# Varying the interface of a minibinder against UPF0147 protein LFW35_00483

The starting design was a helical minibinder of 94 residues, modelled against the archaeal UPF0147 protein LFW35_00483. All structures and outcomes described here were computed, not measured in the laboratory.

Target sequence: MDKKMQDIIEMLEIVTGDTSVPKNIRKALTEARDKLKSNDDLPVKVSSAVYSLDSVSEDINMPMHARTQIWTILSALEGIKTE

Starting design: PSREMRKFFRDLRRLYGIALDVIYGRASPEDVKEKLKEIARKHPQFRREFRRRLKEHVEGLEKFAELSGKETPEERERRLKVKKILEDFIEELR

Modelled complex:
């Protein structure tokens, strides 16, 4: 598994473990992580993960630090898609 | 959010990705400076919001490093450089 992908999965695991993050947002993070860990083709996994994260990415109730982390993850995934 | 605000958020999200790439050695600290200047130039109407979001970004980077528990000395050095660049720009936007 590519190092950048491993970094992204690790970031997802870290934020999903943060109980200050609301459950609906942690569920979206868990879905994204599971999709990246799946056996699907790389473009499919990345697109699926982005879809899950976009659904919560502008949630106004998200804690400040979680929003920056999710936006960082989305930007990193975008970089993989364009390679 | 308005069309203009969505454009601002897209640029801001790209800035967050560049900062991560710098920390992991895939980009240069100068890339962060260039993107900051670009955002300020393109979106002068969002100056106050930009300043607030940069403060959040500094806090987010620190929190992430704490939560990970695996930061290398090289990654920390680059993160501190990014932090300094962000903090200087936050003051410039005052």

On the binder's first helix, F9, L12, R13 and Y16 gathered around target W71, while Y24 and the nearby loop residue R26 reached target D7. The third helix lay against target M64 and H65 and set binder F64 beside target M11 and I14. Each design below added one mutation to the parent, meaning the best design up to that point.

## L to F at position 67

This design was far inferior to the parent by the score. L67, on the binder's third helix, had rested against target I14, but with phenylalanine the complex could not be modelled reliably. The rigid ring may have been too bulky for that spot.

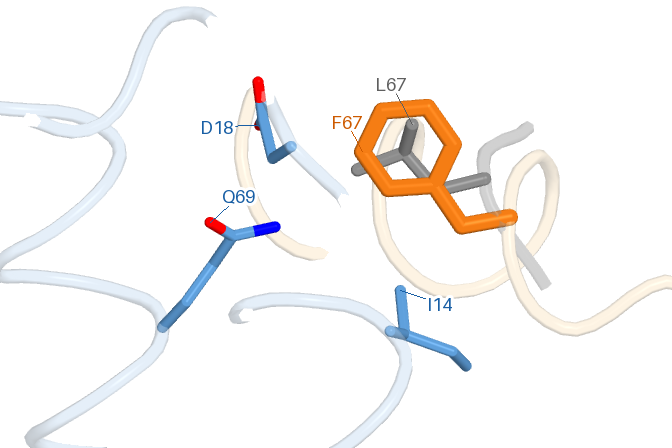
L to F at position 67, with the old side chain in gray, the new one in orange, and target I14, D18 and Q69 in blue. Throughout, dashed lines are the polar contacts of just the one model drawn; a bond that most other predictions lack is treated as absent in the text.

## R to Y at position 13

Tyrosine here underperformed badly in silico. Binder R13 had formed a salt bridge with target D54, lain against W71 and L74, and made a backbone hydrogen bond to S75. The variant had no dependable placement, perhaps because tyrosine lacks arginine's charge and flexibility.

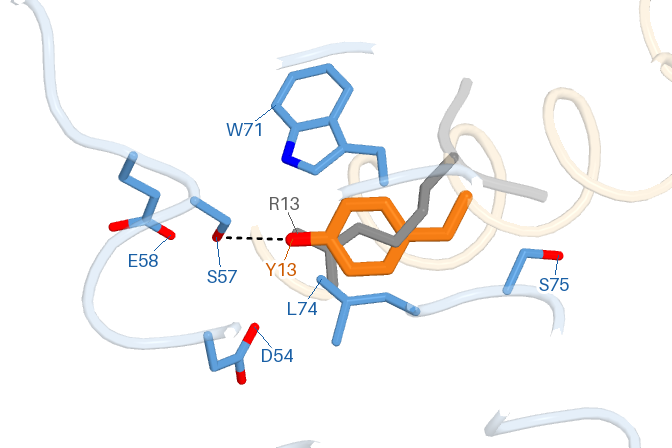
R to Y at position 13, near target D54, W71, L74 and S75.

## R to K at position 14

Lysine outperformed arginine in silico, and this design became the parent. Both side chains only grazed target S75 from the first helix. The neighbouring binder R13 now settled against S75, although so small a change did not clearly explain the gain.

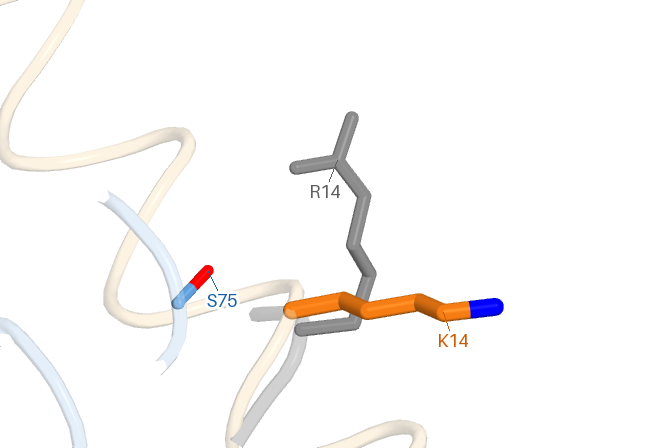
R to K at position 14, beside target S75.

## L to A at position 20

The alanine design was far superior by the score, and A20 was carried forward with K14. On the first helix, L20 had pressed against target M11 and T72, whereas alanine merely brushed T72. Meanwhile binder F64 gained contact with target V15, and binder L67 left target I14. Removing bulk may have let the helices seat differently, a reminder that a side chain in contact can also be in the way.

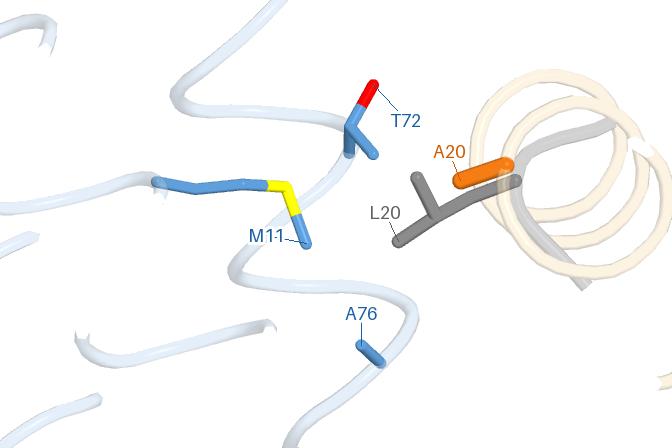
L to A at position 20, with target M11, T72 and A76.

## Y to Q at position 24

This mutation was expected to hurt considerably. Like the tyrosine, glutamine lay against target D7, so the contacts left the drop unexplained. A broad ring may cover this patch better than a flexible amide.

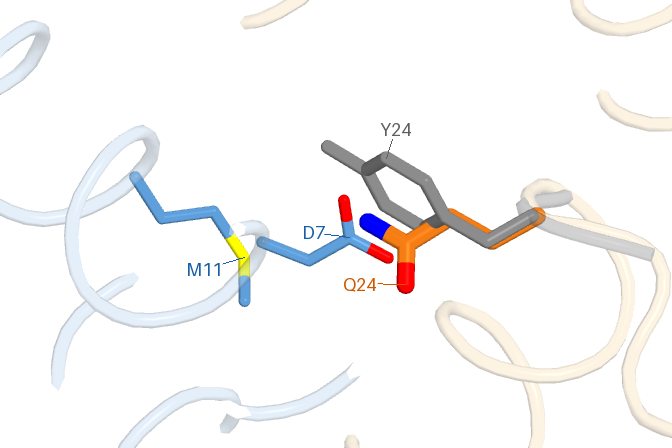
Y to Q at position 24, next to target D7 and M11.

## R to S at position 26

Serine in this binder loop was much inferior by the score. R26 had leaned on target K4 and formed a salt bridge with D7, while serine made no lasting contact. Binder R13 gained a salt bridge to target E78, but binder R13, Y16 and Y24 lost their packing against target S75, T72 and D7, respectively. The loop may therefore have helped position the whole first helix.

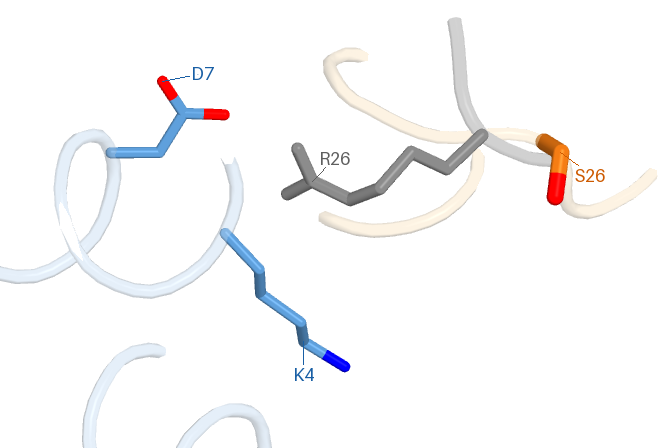
R to S at position 26, with target K4 and D7.

## R to W at position 26

The tryptophan design underperformed by a wide margin in silico. Its ring lay against target K3, giving up the arginine's contacts with target K4 and D7. Bulk apparently could not replace a charge pair.

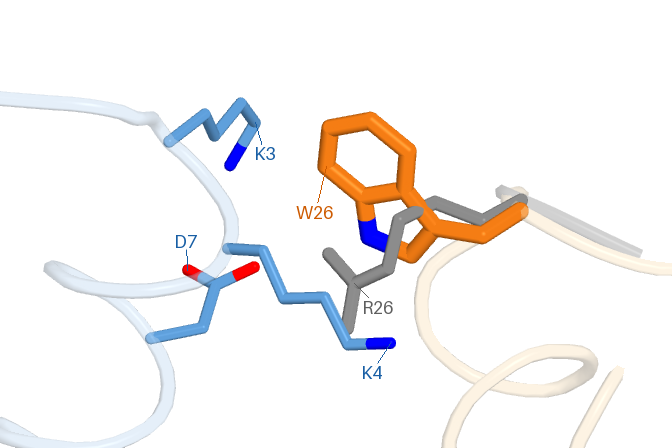
R to W at position 26, near target K3, K4 and D7.

## Y to T at position 16

By the score, threonine was far inferior. Binder Y16 had spanned target T68, W71 and T72. Threonine kept the latter two and hydrogen-bonded to the T72 backbone, but binder R13 lost its packing and hydrogen bond at target S75. The new bond seemingly did not make up for the ring's wider coverage.

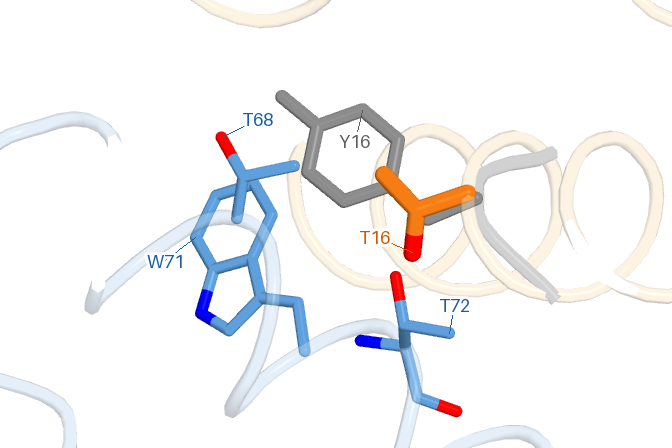
Y to T at position 16, facing target T68, W71 and T72.

## Y to F at position 24

Removing the tyrosine hydroxyl was expected to hurt, though less than the change to glutamine. Phenylalanine still met target D7, and binder G60 gained a backbone hydrogen bond to target Q69. Together, the variants at position 24 suggested that both ring and hydroxyl mattered, although no contact revealed the hydroxyl's role.

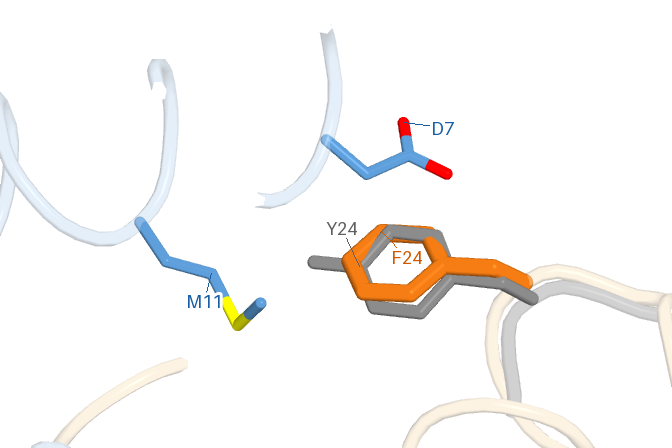
Y to F at position 24, beside target D7 and M11.

## R to F at position 26

This design fell far below the parent in silico. Like tryptophan, phenylalanine moved to target K3 and offered no salt bridge to D7, and binder R13 also lost its packing against target S75. Small and large neutral residues had now fared alike, pointing to the positive charge as the useful feature.

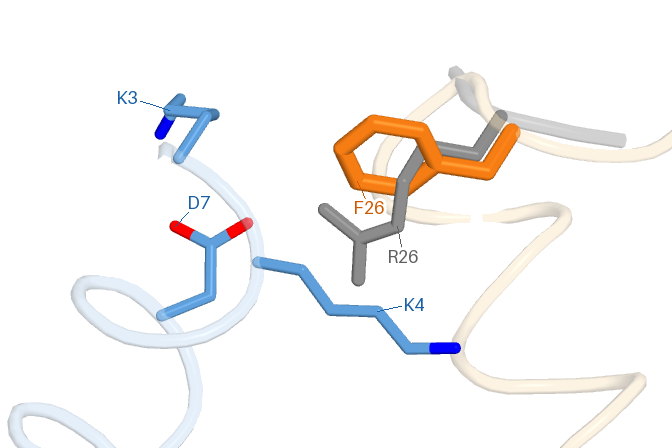
R to F at position 26, with target K3, K4 and D7.

## R to A at position 13

Trimming this side chain to alanine was expected to hurt severely. No reliable binding arrangement was predicted. A methyl group presumably could neither reach target D54 nor cover W71 and L74 as the arginine had.

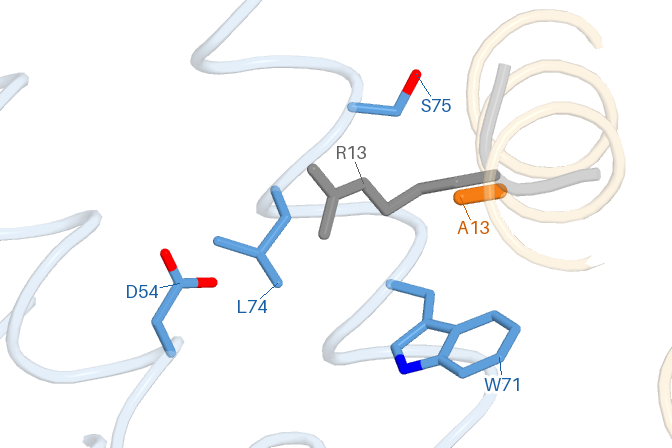
R to A at position 13, near target D54, W71, L74 and S75.

## R to I at position 13

Isoleucine was also far inferior by the score. It preserved the packing against target W71, L74 and S75, but the salt bridge to D54 disappeared, and binder Y16 lost touch with target T72. Hydrophobic contact alone appeared insufficient here.

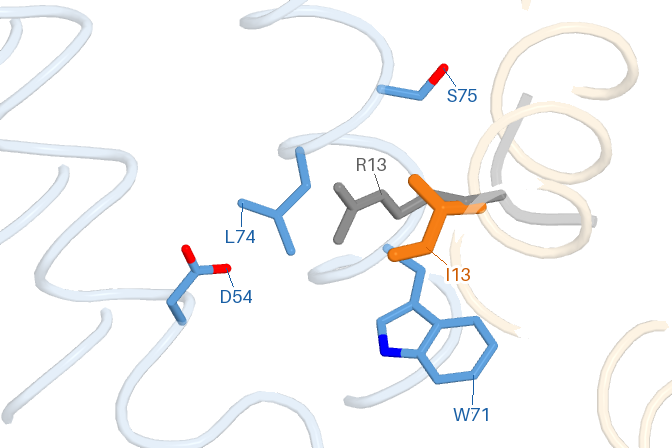
R to I at position 13, facing target D54, W71, L74 and S75.

## R to Y at position 53

This mutation was about neutral by the score and was not kept. On the third helix, binder R53 had sat close to the similarly charged target R67. Tyrosine removed that pairing and rested on target R67 and W71, while binder R13 lost its packing against target S75. The gains and losses may have cancelled.

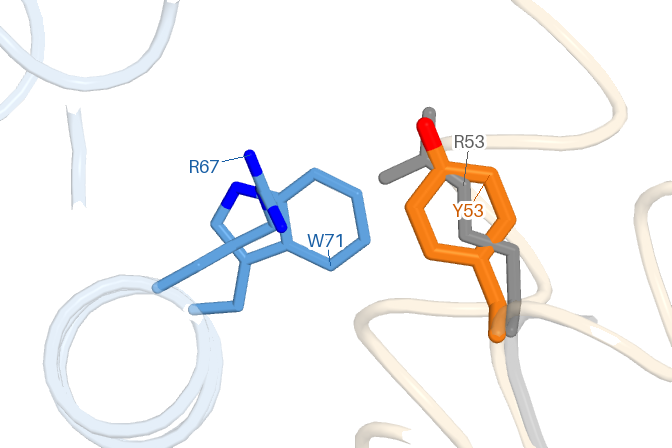
R to Y at position 53, with target R67 and W71.

## R to E at position 13

Reversing the charge gave a design that greatly underperformed in silico. The binder could not be placed with any certainty. Glutamate would be expected to repel target D54, the arginine's salt-bridge partner, although the neutral replacements suggested that losing arginine was costly in itself.

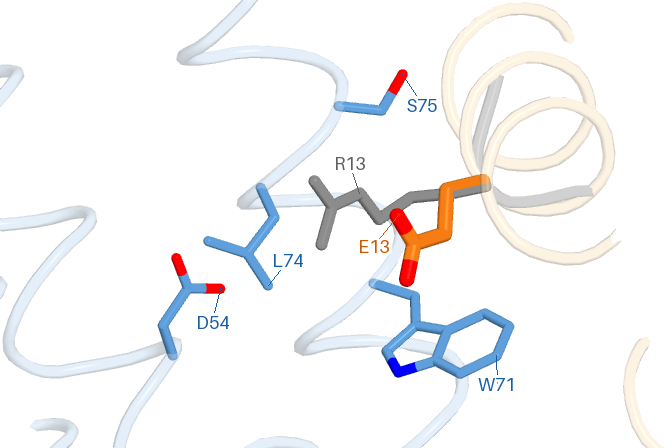
R to E at position 13, overlaid on the parent's pose, with target D54, W71, L74 and S75.

## G to S at position 60

Serine was superior by the score and joined K14 and A20 in the new parent. On the third helix, glycine had only skimmed target H65, T68 and Q69. Serine nestled against H65 and T68 and hydrogen-bonded to the H65 backbone. Filling this small gap apparently outweighed the loss of packing between binder L12 and target W71, and between binder R13 and target S75.

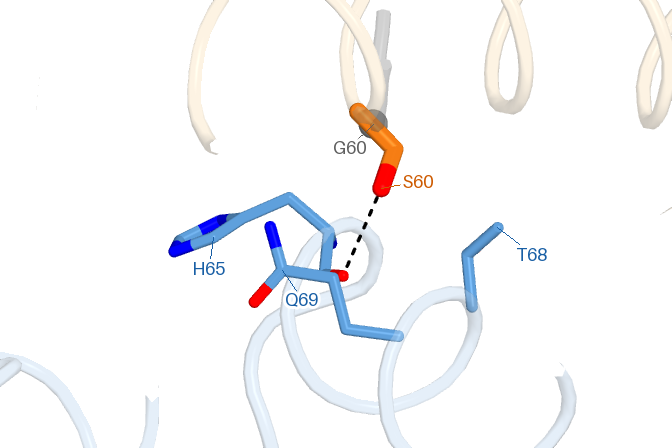
G to S at position 60, among target H65, T68 and Q69.

## S to A at position 60

Alanine roughly matched serine in silico, so the parent retained S60. The methyl group still touched target H65 and T68 but made no hydrogen bond. This suggested that serine's advantage over glycine came mainly from filling space or steadying the helix.

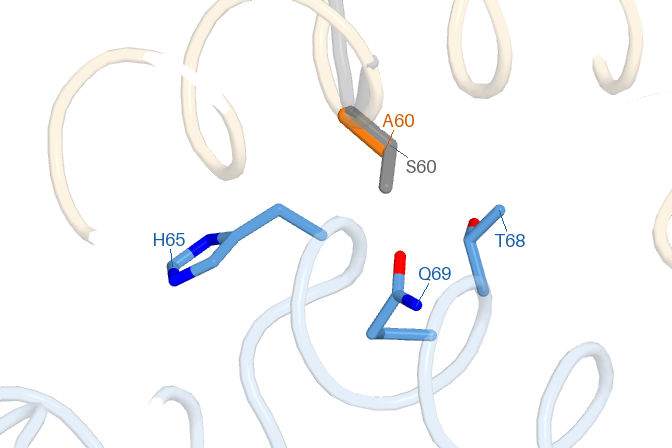
S to A at position 60, beside target H65, T68 and Q69.

## F to W at position 64

The larger ring was expected to hurt. Binder F64 had fitted against target M11, I14, V15 and Q69, and tryptophan kept all but V15. Binder L67 regained target I14, while a salt bridge between binder D21 and target K4 was lost. Tryptophan may have been too large to sit as deeply.

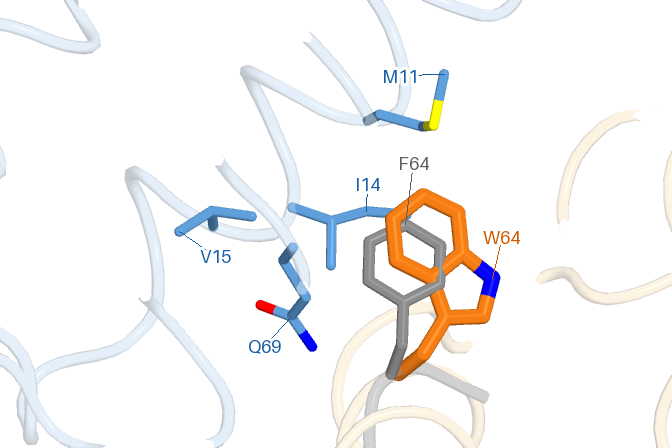
F to W at position 64, with target M11, I14, V15 and Q69.

## The resulting design

The best design overall combined R to K at position 14, L to A at position 20 and G to S at position 60. It was far superior to the start by the score, and its interface was predicted with confidence.

Final design: PSREMRKFFRDLRKLYGIAADVIYGRASPEDVKEKLKEIARKHPQFRREFRRRLKEHVESLEKFAELSGKETPEERERRLKVKKILEDFIEELR

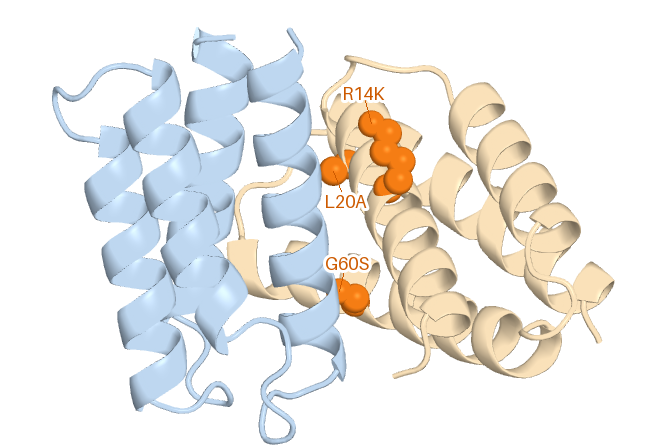
The final complex, with the target in pale blue, the binder in pale orange, and the side chains that differ from the start as orange spheres.

## What this target wants from a binder

The predictions favored binder R13 and Y16 around target W71, providing a long, positively charged side chain and a broad ring. Every replacement tried for R13 was very costly, although its salt bridge to target D54 was not among the final design's contacts. Near target D7, they favored tyrosine at binder position 24 and arginine at 26. The hydrophobic patch of target M11, I14 and V15 suited phenylalanine at binder position 64.

Small residues were preferred elsewhere on the binder: alanine over leucine at 20, and serine or alanine over glycine at 60. Lysine was favored over arginine at 14 for unclear reasons, and position 53 tolerated either arginine or tyrosine. The predictions argued against removing the positive charge at 13 or 26, replacing the tyrosines at 16 or 24 with smaller residues, and putting bulkier aromatic side chains at 64 or 67.